The target is the HMA domain-containing protein from an unclassified member of the Spirochaetota, and the binder is a nanobody.

Target sequence: MGCKYRRERKEIKGHASSMVIIKFRDELDEEKFARVKGILASDPKVRDIHYRGKKISFQAGDGADLDFLVDVLEKNSFLIEE
Starting binder sequence: QVQLQESGGGLVQPGGSLRLSCAASGRTISGDSVSWFRQAPGKEREFVAVASGRDGSTFYADSVQGRFTVSRDDAKNTVYLQMNSLKPEDTAVYYCAILGLDPGGELRRYWGQGTQVTVSS

In silico complex, binder last:
Amino acid sequence: MGCKYRRERKEIKGHASSMVIIKFRDELDEEKFARVKGILASDPKVRDIHYRGKKISFQAGDGADLDFLVDVLEKNSFLIEE
Amino acid sequence: QVQLQESGGGLVQPGGSLRLSCAASGRTISGDSVSWFRQAPGKEREFVAVASGRDGSTFYADSVQGRFTVSRDDAKNTVYLQMNSLKPEDTAVYYCAILGLDPGGELRRYWGQGTQVTVSS
């Protein structure tokens, strides 16, 4: 039986939420926004989702998994402008 | 400001293995997810794998699932990509990347310089 240890992680950030902006390669419309919103809202730490043009903005609470959300977005062809 | 440096690339025969390293400096990456991407000549850069800094979960592109394993060693500020059963189509420059917010709150990827992997007989 292999011995495994669990390392307890401490979050150092002491704030409730942060404004996050994602700029996509293509313009959003209402249909695309509904799909993007569905993905982002799957994280309960994400609130106040809005779009304008190529940009999505939202509030991300402490512990929101932005890397995961971006990965899912890009797999659904919502590519971040690099 | 974070700097990422990939290493471990090289020439290997089909079916062989390589282990890539992504060493971070200027910032501790504990808590940050680190992704691997690759770009073959004439192709767009594509996602390969990600090691979450939050819960240790991993995720892989379909083309590498079962052959590649990503892992992290936060004490060494380093992420690894173990590549097994390599195929000629895995030939590419491999990059690691970290996601971060710029001062205006815009989400951006920060990239390493890349390491060449060539799979050829």

The structures here are computed, and every change in binding was predicted, not measured at the bench.

The first variant carried three replacements, S33D+S52Y+R54Y. S33 sits in the binder's first loop (CDR1), where its backbone and side chain both hydrogen-bonded to the target's D67. In the second loop (CDR2), S52 had no steady contact and R54 only grazed the target's D65. With S33D+S52Y+R54Y, the binder was predicted to bind the target much less tightly, so the starting design remained the baseline. No reliable model of the new contacts emerged. One likely factor is charge: S33D sets an acid facing the acidic D67, and R54Y removes a positive charge near D65. The three effects can't be separated.

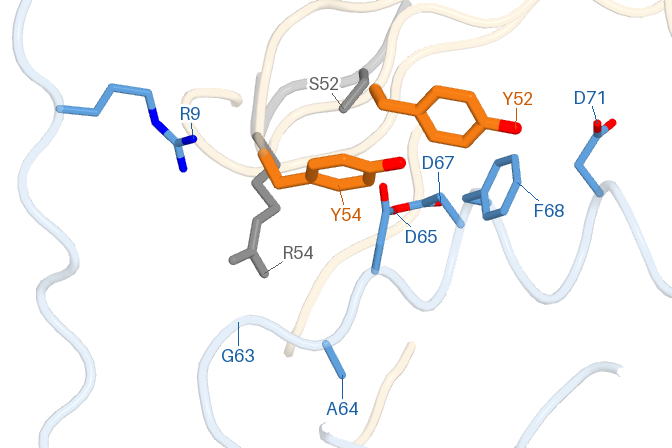
Close-up of S52Y and R54Y laid onto the earlier pose, near target residues D65, D67 and D71, with the old side chains gray, the new ones orange and the target's residues blue. Throughout, dashed lines are the polar contacts of just the one model drawn; the discussion ignores those that don't recur across predictions.

Next came F59Y+L99H+G105A. F59, in CDR2, lay against the target's K75. L99, in the third loop (CDR3), packed on D67 and V70, and G105, also in CDR3, paired backbone to backbone with I21. Of the two, the better predicted binder of the target was the baseline, by a wide margin. The modelled interface was too uncertain to read. L99H may have hurt by putting a polar ring where a greasy side chain had met V70, but the other two replacements could share the blame.

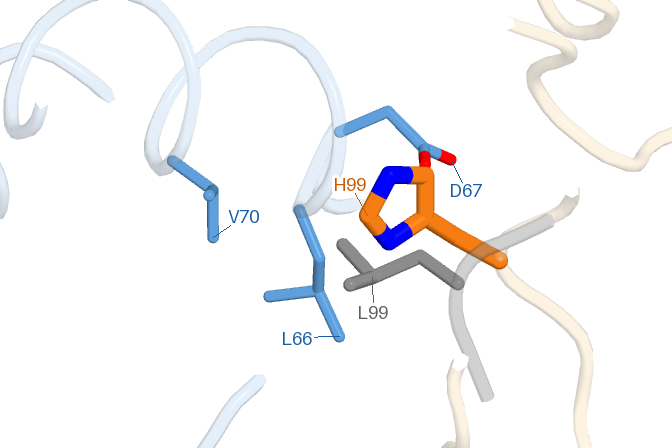
Close-up of L99H laid onto the earlier pose, near target residues L66, D67 and V70.

G53P changed a single CDR2 residue. G53 had no steady contact with the target. In the G53P variant, predicted recognition of the target was much poorer, and the baseline stood. Since the glycine touched nothing, lost contacts can't explain this. Proline is far more rigid than glycine, so the replacement may have disturbed the loop's shape.

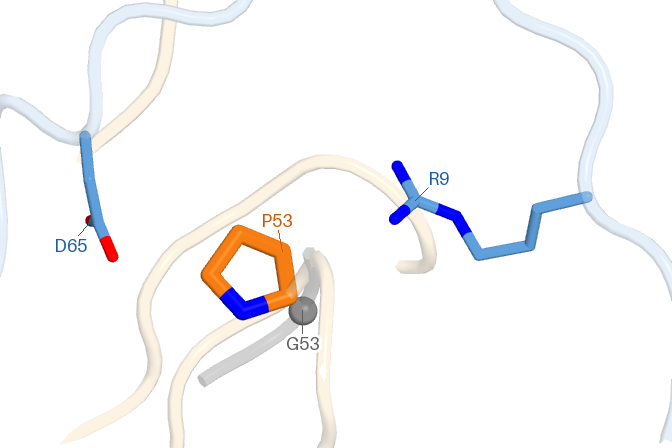
Close-up of G53P laid onto the earlier pose, near target residues R9 and D65.

R54K then swapped one positively charged side chain for another at the CDR2 position that grazed the target's D65. Relative to the baseline, R54K was predicted to make the interaction with the target weaker, and it was not kept. The modelled binder shifted, K54 found no steady partner, and the CDR3 residue L107 gained a contact with V20. Positive charge alone was apparently not enough; arginine's larger, flatter charged group may suit this spot better.

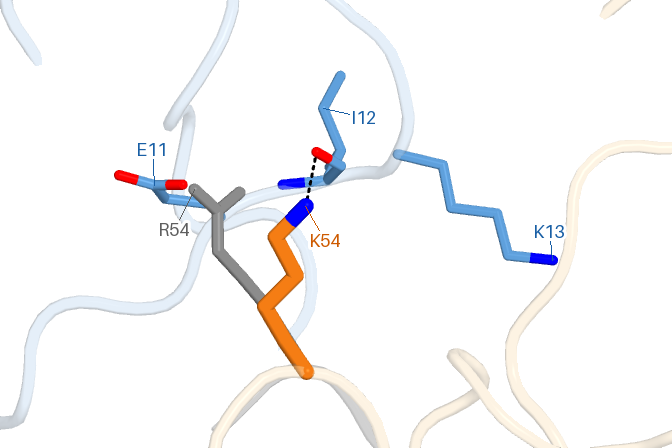
Close-up of R54K, with the old binder laid onto the new pose, near target residues E11, I12 and K13.

S33T returned to CDR1, where S33 hydrogen-bonded to the target's D67 through both backbone and side chain. With S33T, the binder was expected to bind the target much less tightly, leaving the baseline unchanged. No dependable set of contacts could be read for T33. Threonine keeps serine's hydroxyl and adds a methyl group, so the likely problem is bulk in a snug place.

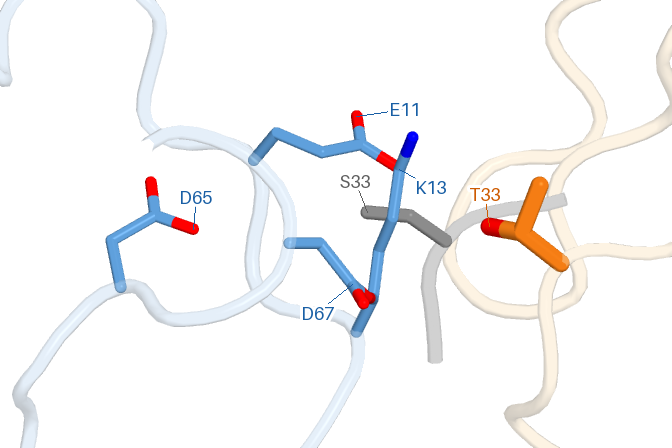
Close-up of S33T near target residues E11, K13, D65 and D67.

G31E altered a nearby CDR1 residue that had no steady contact with the target. Of the two, the better predicted binder of the target was neither, and the baseline was left as it was. The pose moved, yet E31 made no steady contact either. That fits a position at the edge of the interface, where even a new charge matters little.

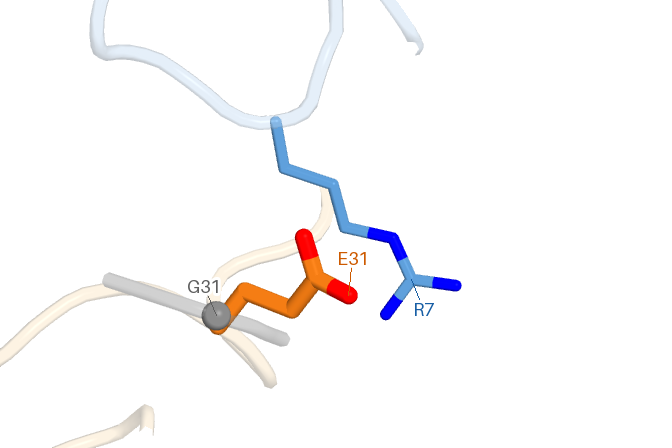
Close-up of G31E, with the old binder laid onto the new pose, near target residue R7.

R54A cut the CDR2 arginine, which grazed the target's D65, down to a single methyl group. In the R54A variant, predicted recognition of the target was much poorer, and the replacement was dropped. The new contacts could not be modelled with confidence. Alanine has neither the charge nor the reach to engage an acidic neighbor, which probably matters here even though the modelled contact was light.

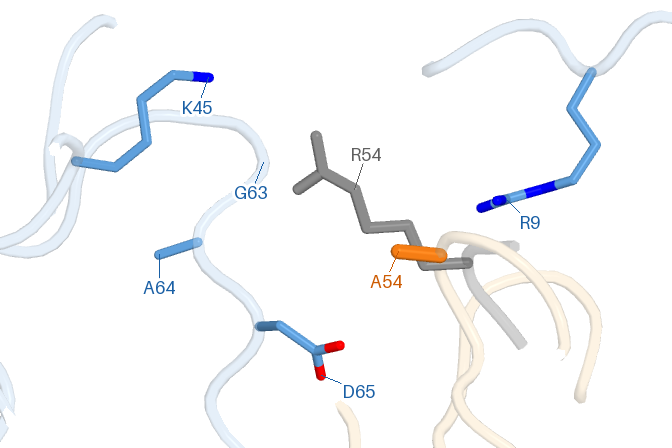
Close-up of R54A laid onto the earlier pose, near target residues R9, K45, G63, A64 and D65.

L99Y put an aromatic residue at the CDR3 position that packed on the target's D67 and V70. Relative to the baseline, L99Y was predicted to make the interaction with the target weaker, so L99 stayed. The contacts of Y99 were not reliably modelled. Tyrosine is bulkier than leucine and carries a polar hydroxyl, either of which could spoil a compact, greasy contact.

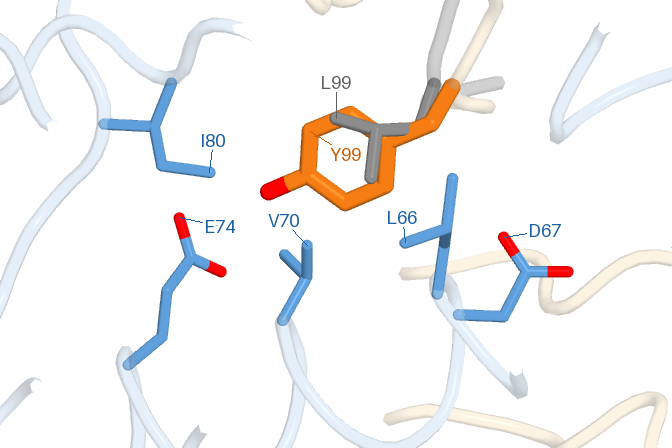
Close-up of L99Y near target residues L66, D67, V70, E74 and I80.

R54W+E106S+L107H joined one CDR2 replacement to two in CDR3. R54 grazed the target's D65, E106 brushed I21, K23 and K55, and L107 paired with I21 through its backbone while packing on I22. With R54W+E106S+L107H, the binder was predicted to bind the target far less tightly, and nothing was carried forward. No trustworthy contacts were modelled. The trio removes a positive charge near an acid, a negative charge near two lysines, and a greasy side chain near isoleucine; any of these could contribute.

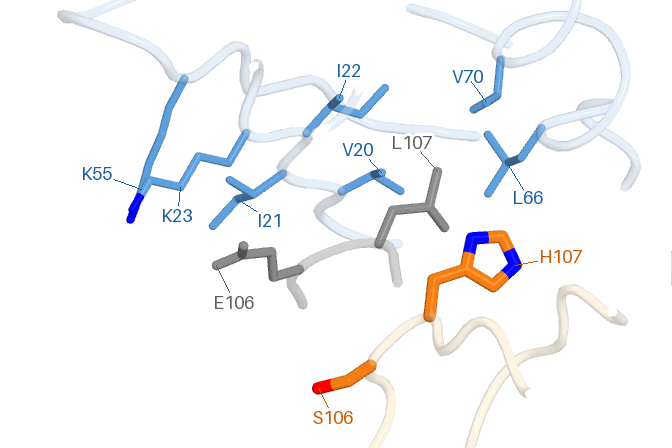
Close-up of E106S and L107H laid onto the earlier pose, near target residues V20, I21, I22, K23 and K55.

G105N gave a side chain to the CDR3 glycine that paired backbone to backbone with the target's I21. Of the two, the better predicted binder of the target was the variant, so N105 entered the baseline. The backbone pairing survived a shift in pose, and N105 also packed on M19. That added contact is a plausible source of the gain.

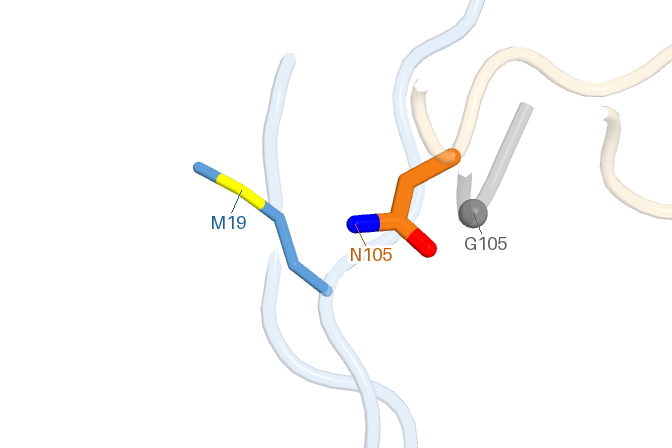
Close-up of G105N near target residue M19.

R54G was tested on this updated baseline, in whose pose R54 lightly touched the target's G61, D62, A64 and L66. In the R54G variant, predicted recognition of the target was much poorer, and R54 was retained. The pose shifted and G54 touched nothing steadily, although E106 gained packing on K23 and L107 on V20. Those gains evidently did not make up for losing arginine's long, charged side chain.

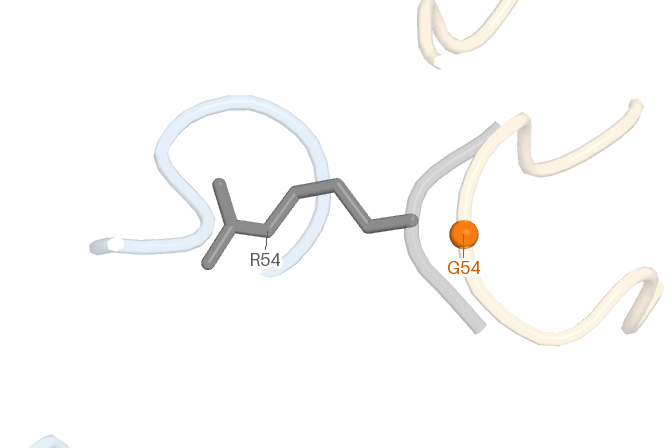
Close-up of R54G, with the old binder laid onto the new pose and no target residue close enough to be drawn.

F59R+G104V+N105G changed CDR2 and CDR3 together, and returned position 105 to glycine. In the current pose F59 packed on the target's Y5 and R7, G104 grazed I21, and N105 packed on M19 while pairing with I21. Relative to the baseline, F59R+G104V+N105G was predicted to make the interaction with the target stronger, and all three were carried forward. R59 formed a salt bridge with D67, V104 still only grazed I21, and G105 kept its backbone pairing. The new attraction between opposite charges is the clearest candidate, though no variant isolates it.

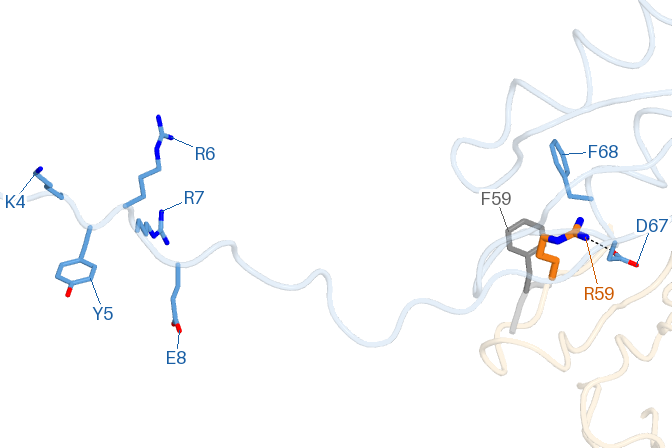
Close-up of F59R near target residues Y5, R7, E8 and D67.

V50Y+G105Y+L107V came next. V50, in CDR2, grazed the target's D67; G105 paired with I21; and L107 paired with I21 and packed on I22. With V50Y+G105Y+L107V, the binder was predicted to bind the target much less tightly, and the baseline held. The new contacts could not be pinned down. Two large aromatic rings in place of small residues may have crowded the interface, but L107V cannot be ruled out as a contributor.

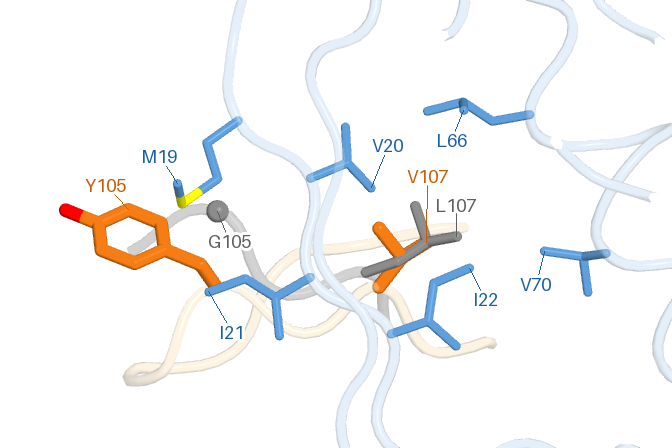
Close-up of G105Y and L107V laid onto the earlier pose, near target residues M19, V20, I21, I22 and V70.

L107F tested an aromatic side chain at that same CDR3 position, where L107 paired with the target's I21 and packed on I22. Of the two, the better predicted binder of the target was the baseline, by far. No confident contacts were modelled for F107. Phenylalanine is just as greasy as leucine, so its larger ring is the more likely trouble.

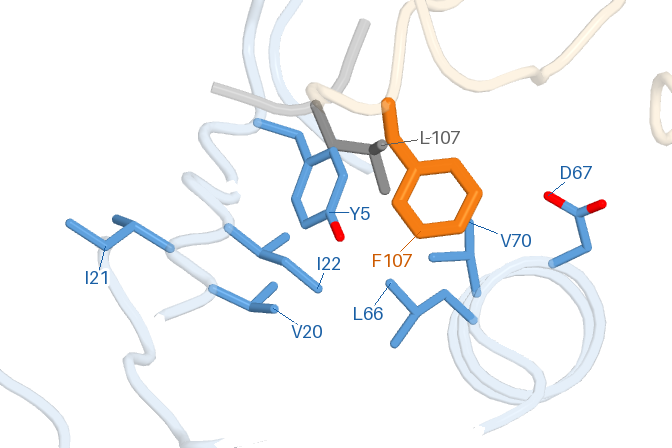
Close-up of L107F near target residues V20, I21, I22, L66 and V70.

E106D shortened an acidic CDR3 side chain that packed on the target's I21 and formed a salt bridge with K55. In the E106D variant, predicted recognition of the target was much poorer, and E106 stayed. The contacts of D106 could not be read. The charge is unchanged, so the lost length is the likely culprit: aspartate may not reach K55 as well.

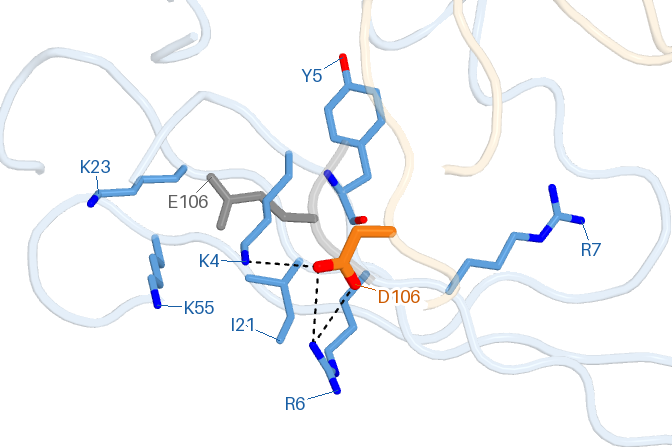
Close-up of E106D near target residues I21, K23 and K55.

G105D placed an acid at the CDR3 position whose backbone paired with the target's I21. Relative to the baseline, G105D was predicted to make the interaction with the target much weaker, and glycine was kept. The backbone pairing persisted, but the pose shifted and the binder's R109 lost its salt bridge with E82. That loss may explain part of the drop; the contacts don't show why the aspartate caused it.

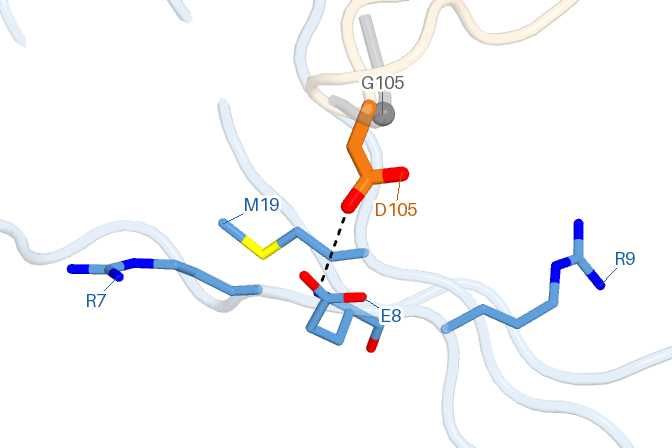
Close-up of G105D near target residues R7, E8, R9 and M19.

L107I exchanged one greasy CDR3 side chain for another of the same size, at the position that paired with the target's I21 and packed on I22. With L107I, the binder was predicted to bind the target more tightly, and I107 joined the baseline. It kept the pairing and packed on V20, I22 and V70, while R59 gained packing on K75. There were costs: L101 lost its contact with V20, W111 lost a hydrogen bond to E82, and D32 came near the like-charged D67. The broader greasy contact around I107 probably outweighed them.

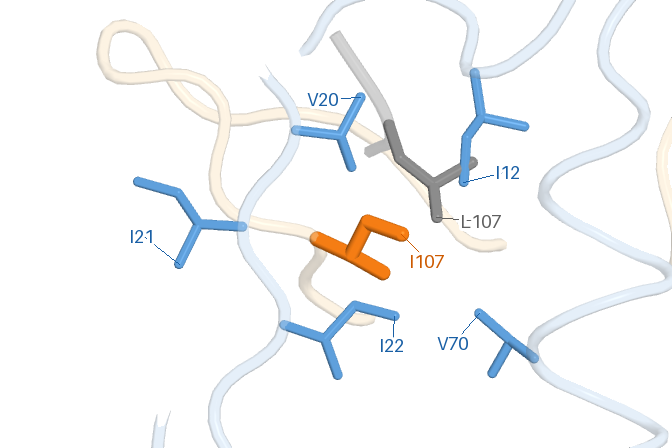
Close-up of L107I, with the old binder laid onto the new pose, near target residues V20, I21, I22 and V70.

S33D+R54Y+R108G was built on that baseline. S33 hydrogen-bonded to the target's D67 through its backbone and packed on it, R54 now formed a salt bridge with D65, and R108, in CDR3, had no steady contact. Of the two, the better predicted binder of the target was the baseline, by a large margin. No reliable contacts were modelled for the variant. Adding an acid near D67 and removing the positive partner of D65 both run against the target's charge, though the effects remain entangled.

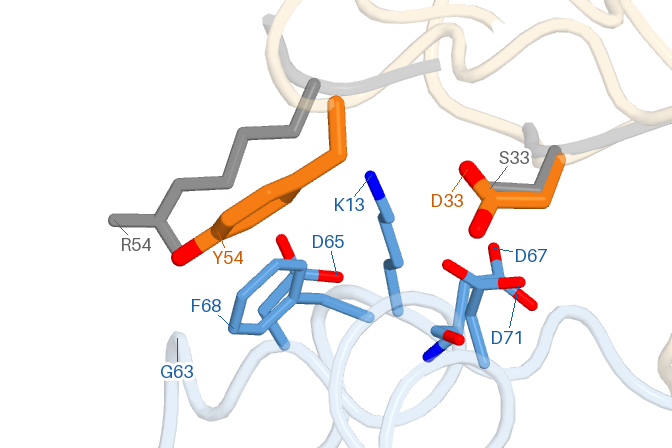
Close-up of S33D and R54Y laid onto the earlier pose, near target residues D65, D67 and D71.

The overall best is therefore the design with F59R+G104V+L107I relative to the start, predicted to bind far better than the starting binder. G105N helped along the way but was later reversed.

Final binder sequence: QVQLQESGGGLVQPGGSLRLSCAASGRTISGDSVSWFRQAPGKEREFVAVASGRDGSTRYADSVQGRFTVSRDDAKNTVYLQMNSLKPEDTAVYYCAILGLDPVGEIRRYWGQGTQVTVSS

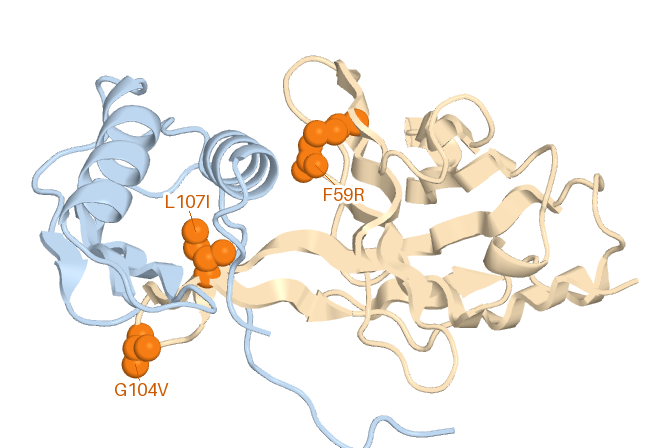
The whole final complex, with the target pale blue, the binder pale orange, and the side chains that differ from the start shown as orange spheres.

The predictions favor a binder that matches this target's acidic patches with arginine and its greasy strand with compact, greasy side chains. In the final model, R54 pairs with D65, R59 with D71, and R109 with E74 and E82. Every replacement tried at R54 came out worse, lysine included, though some were tested only in combination. R59 arrived alongside other changes, so its own contribution is unproven, and R109 was never varied.

In CDR3, position 107 favors isoleucine, which packs on V20, I22 and V70; phenylalanine did poorly alone, as did histidine and valine within combinations. L99 is best left as leucine, since tyrosine weakened predicted binding and histidine appeared in a losing combination. E106 should keep both its charge and its length to meet K55. Position 105 is subtler: glycine and asparagine both appeared in improved designs, while aspartate was strongly disfavored.

S33 wants to stay small and uncharged beside D67. The predictions also advise against proline at G53, and against adding acids close to the target's own acidic residues. G31 looks more forgiving, but the one change tried there brought no gain.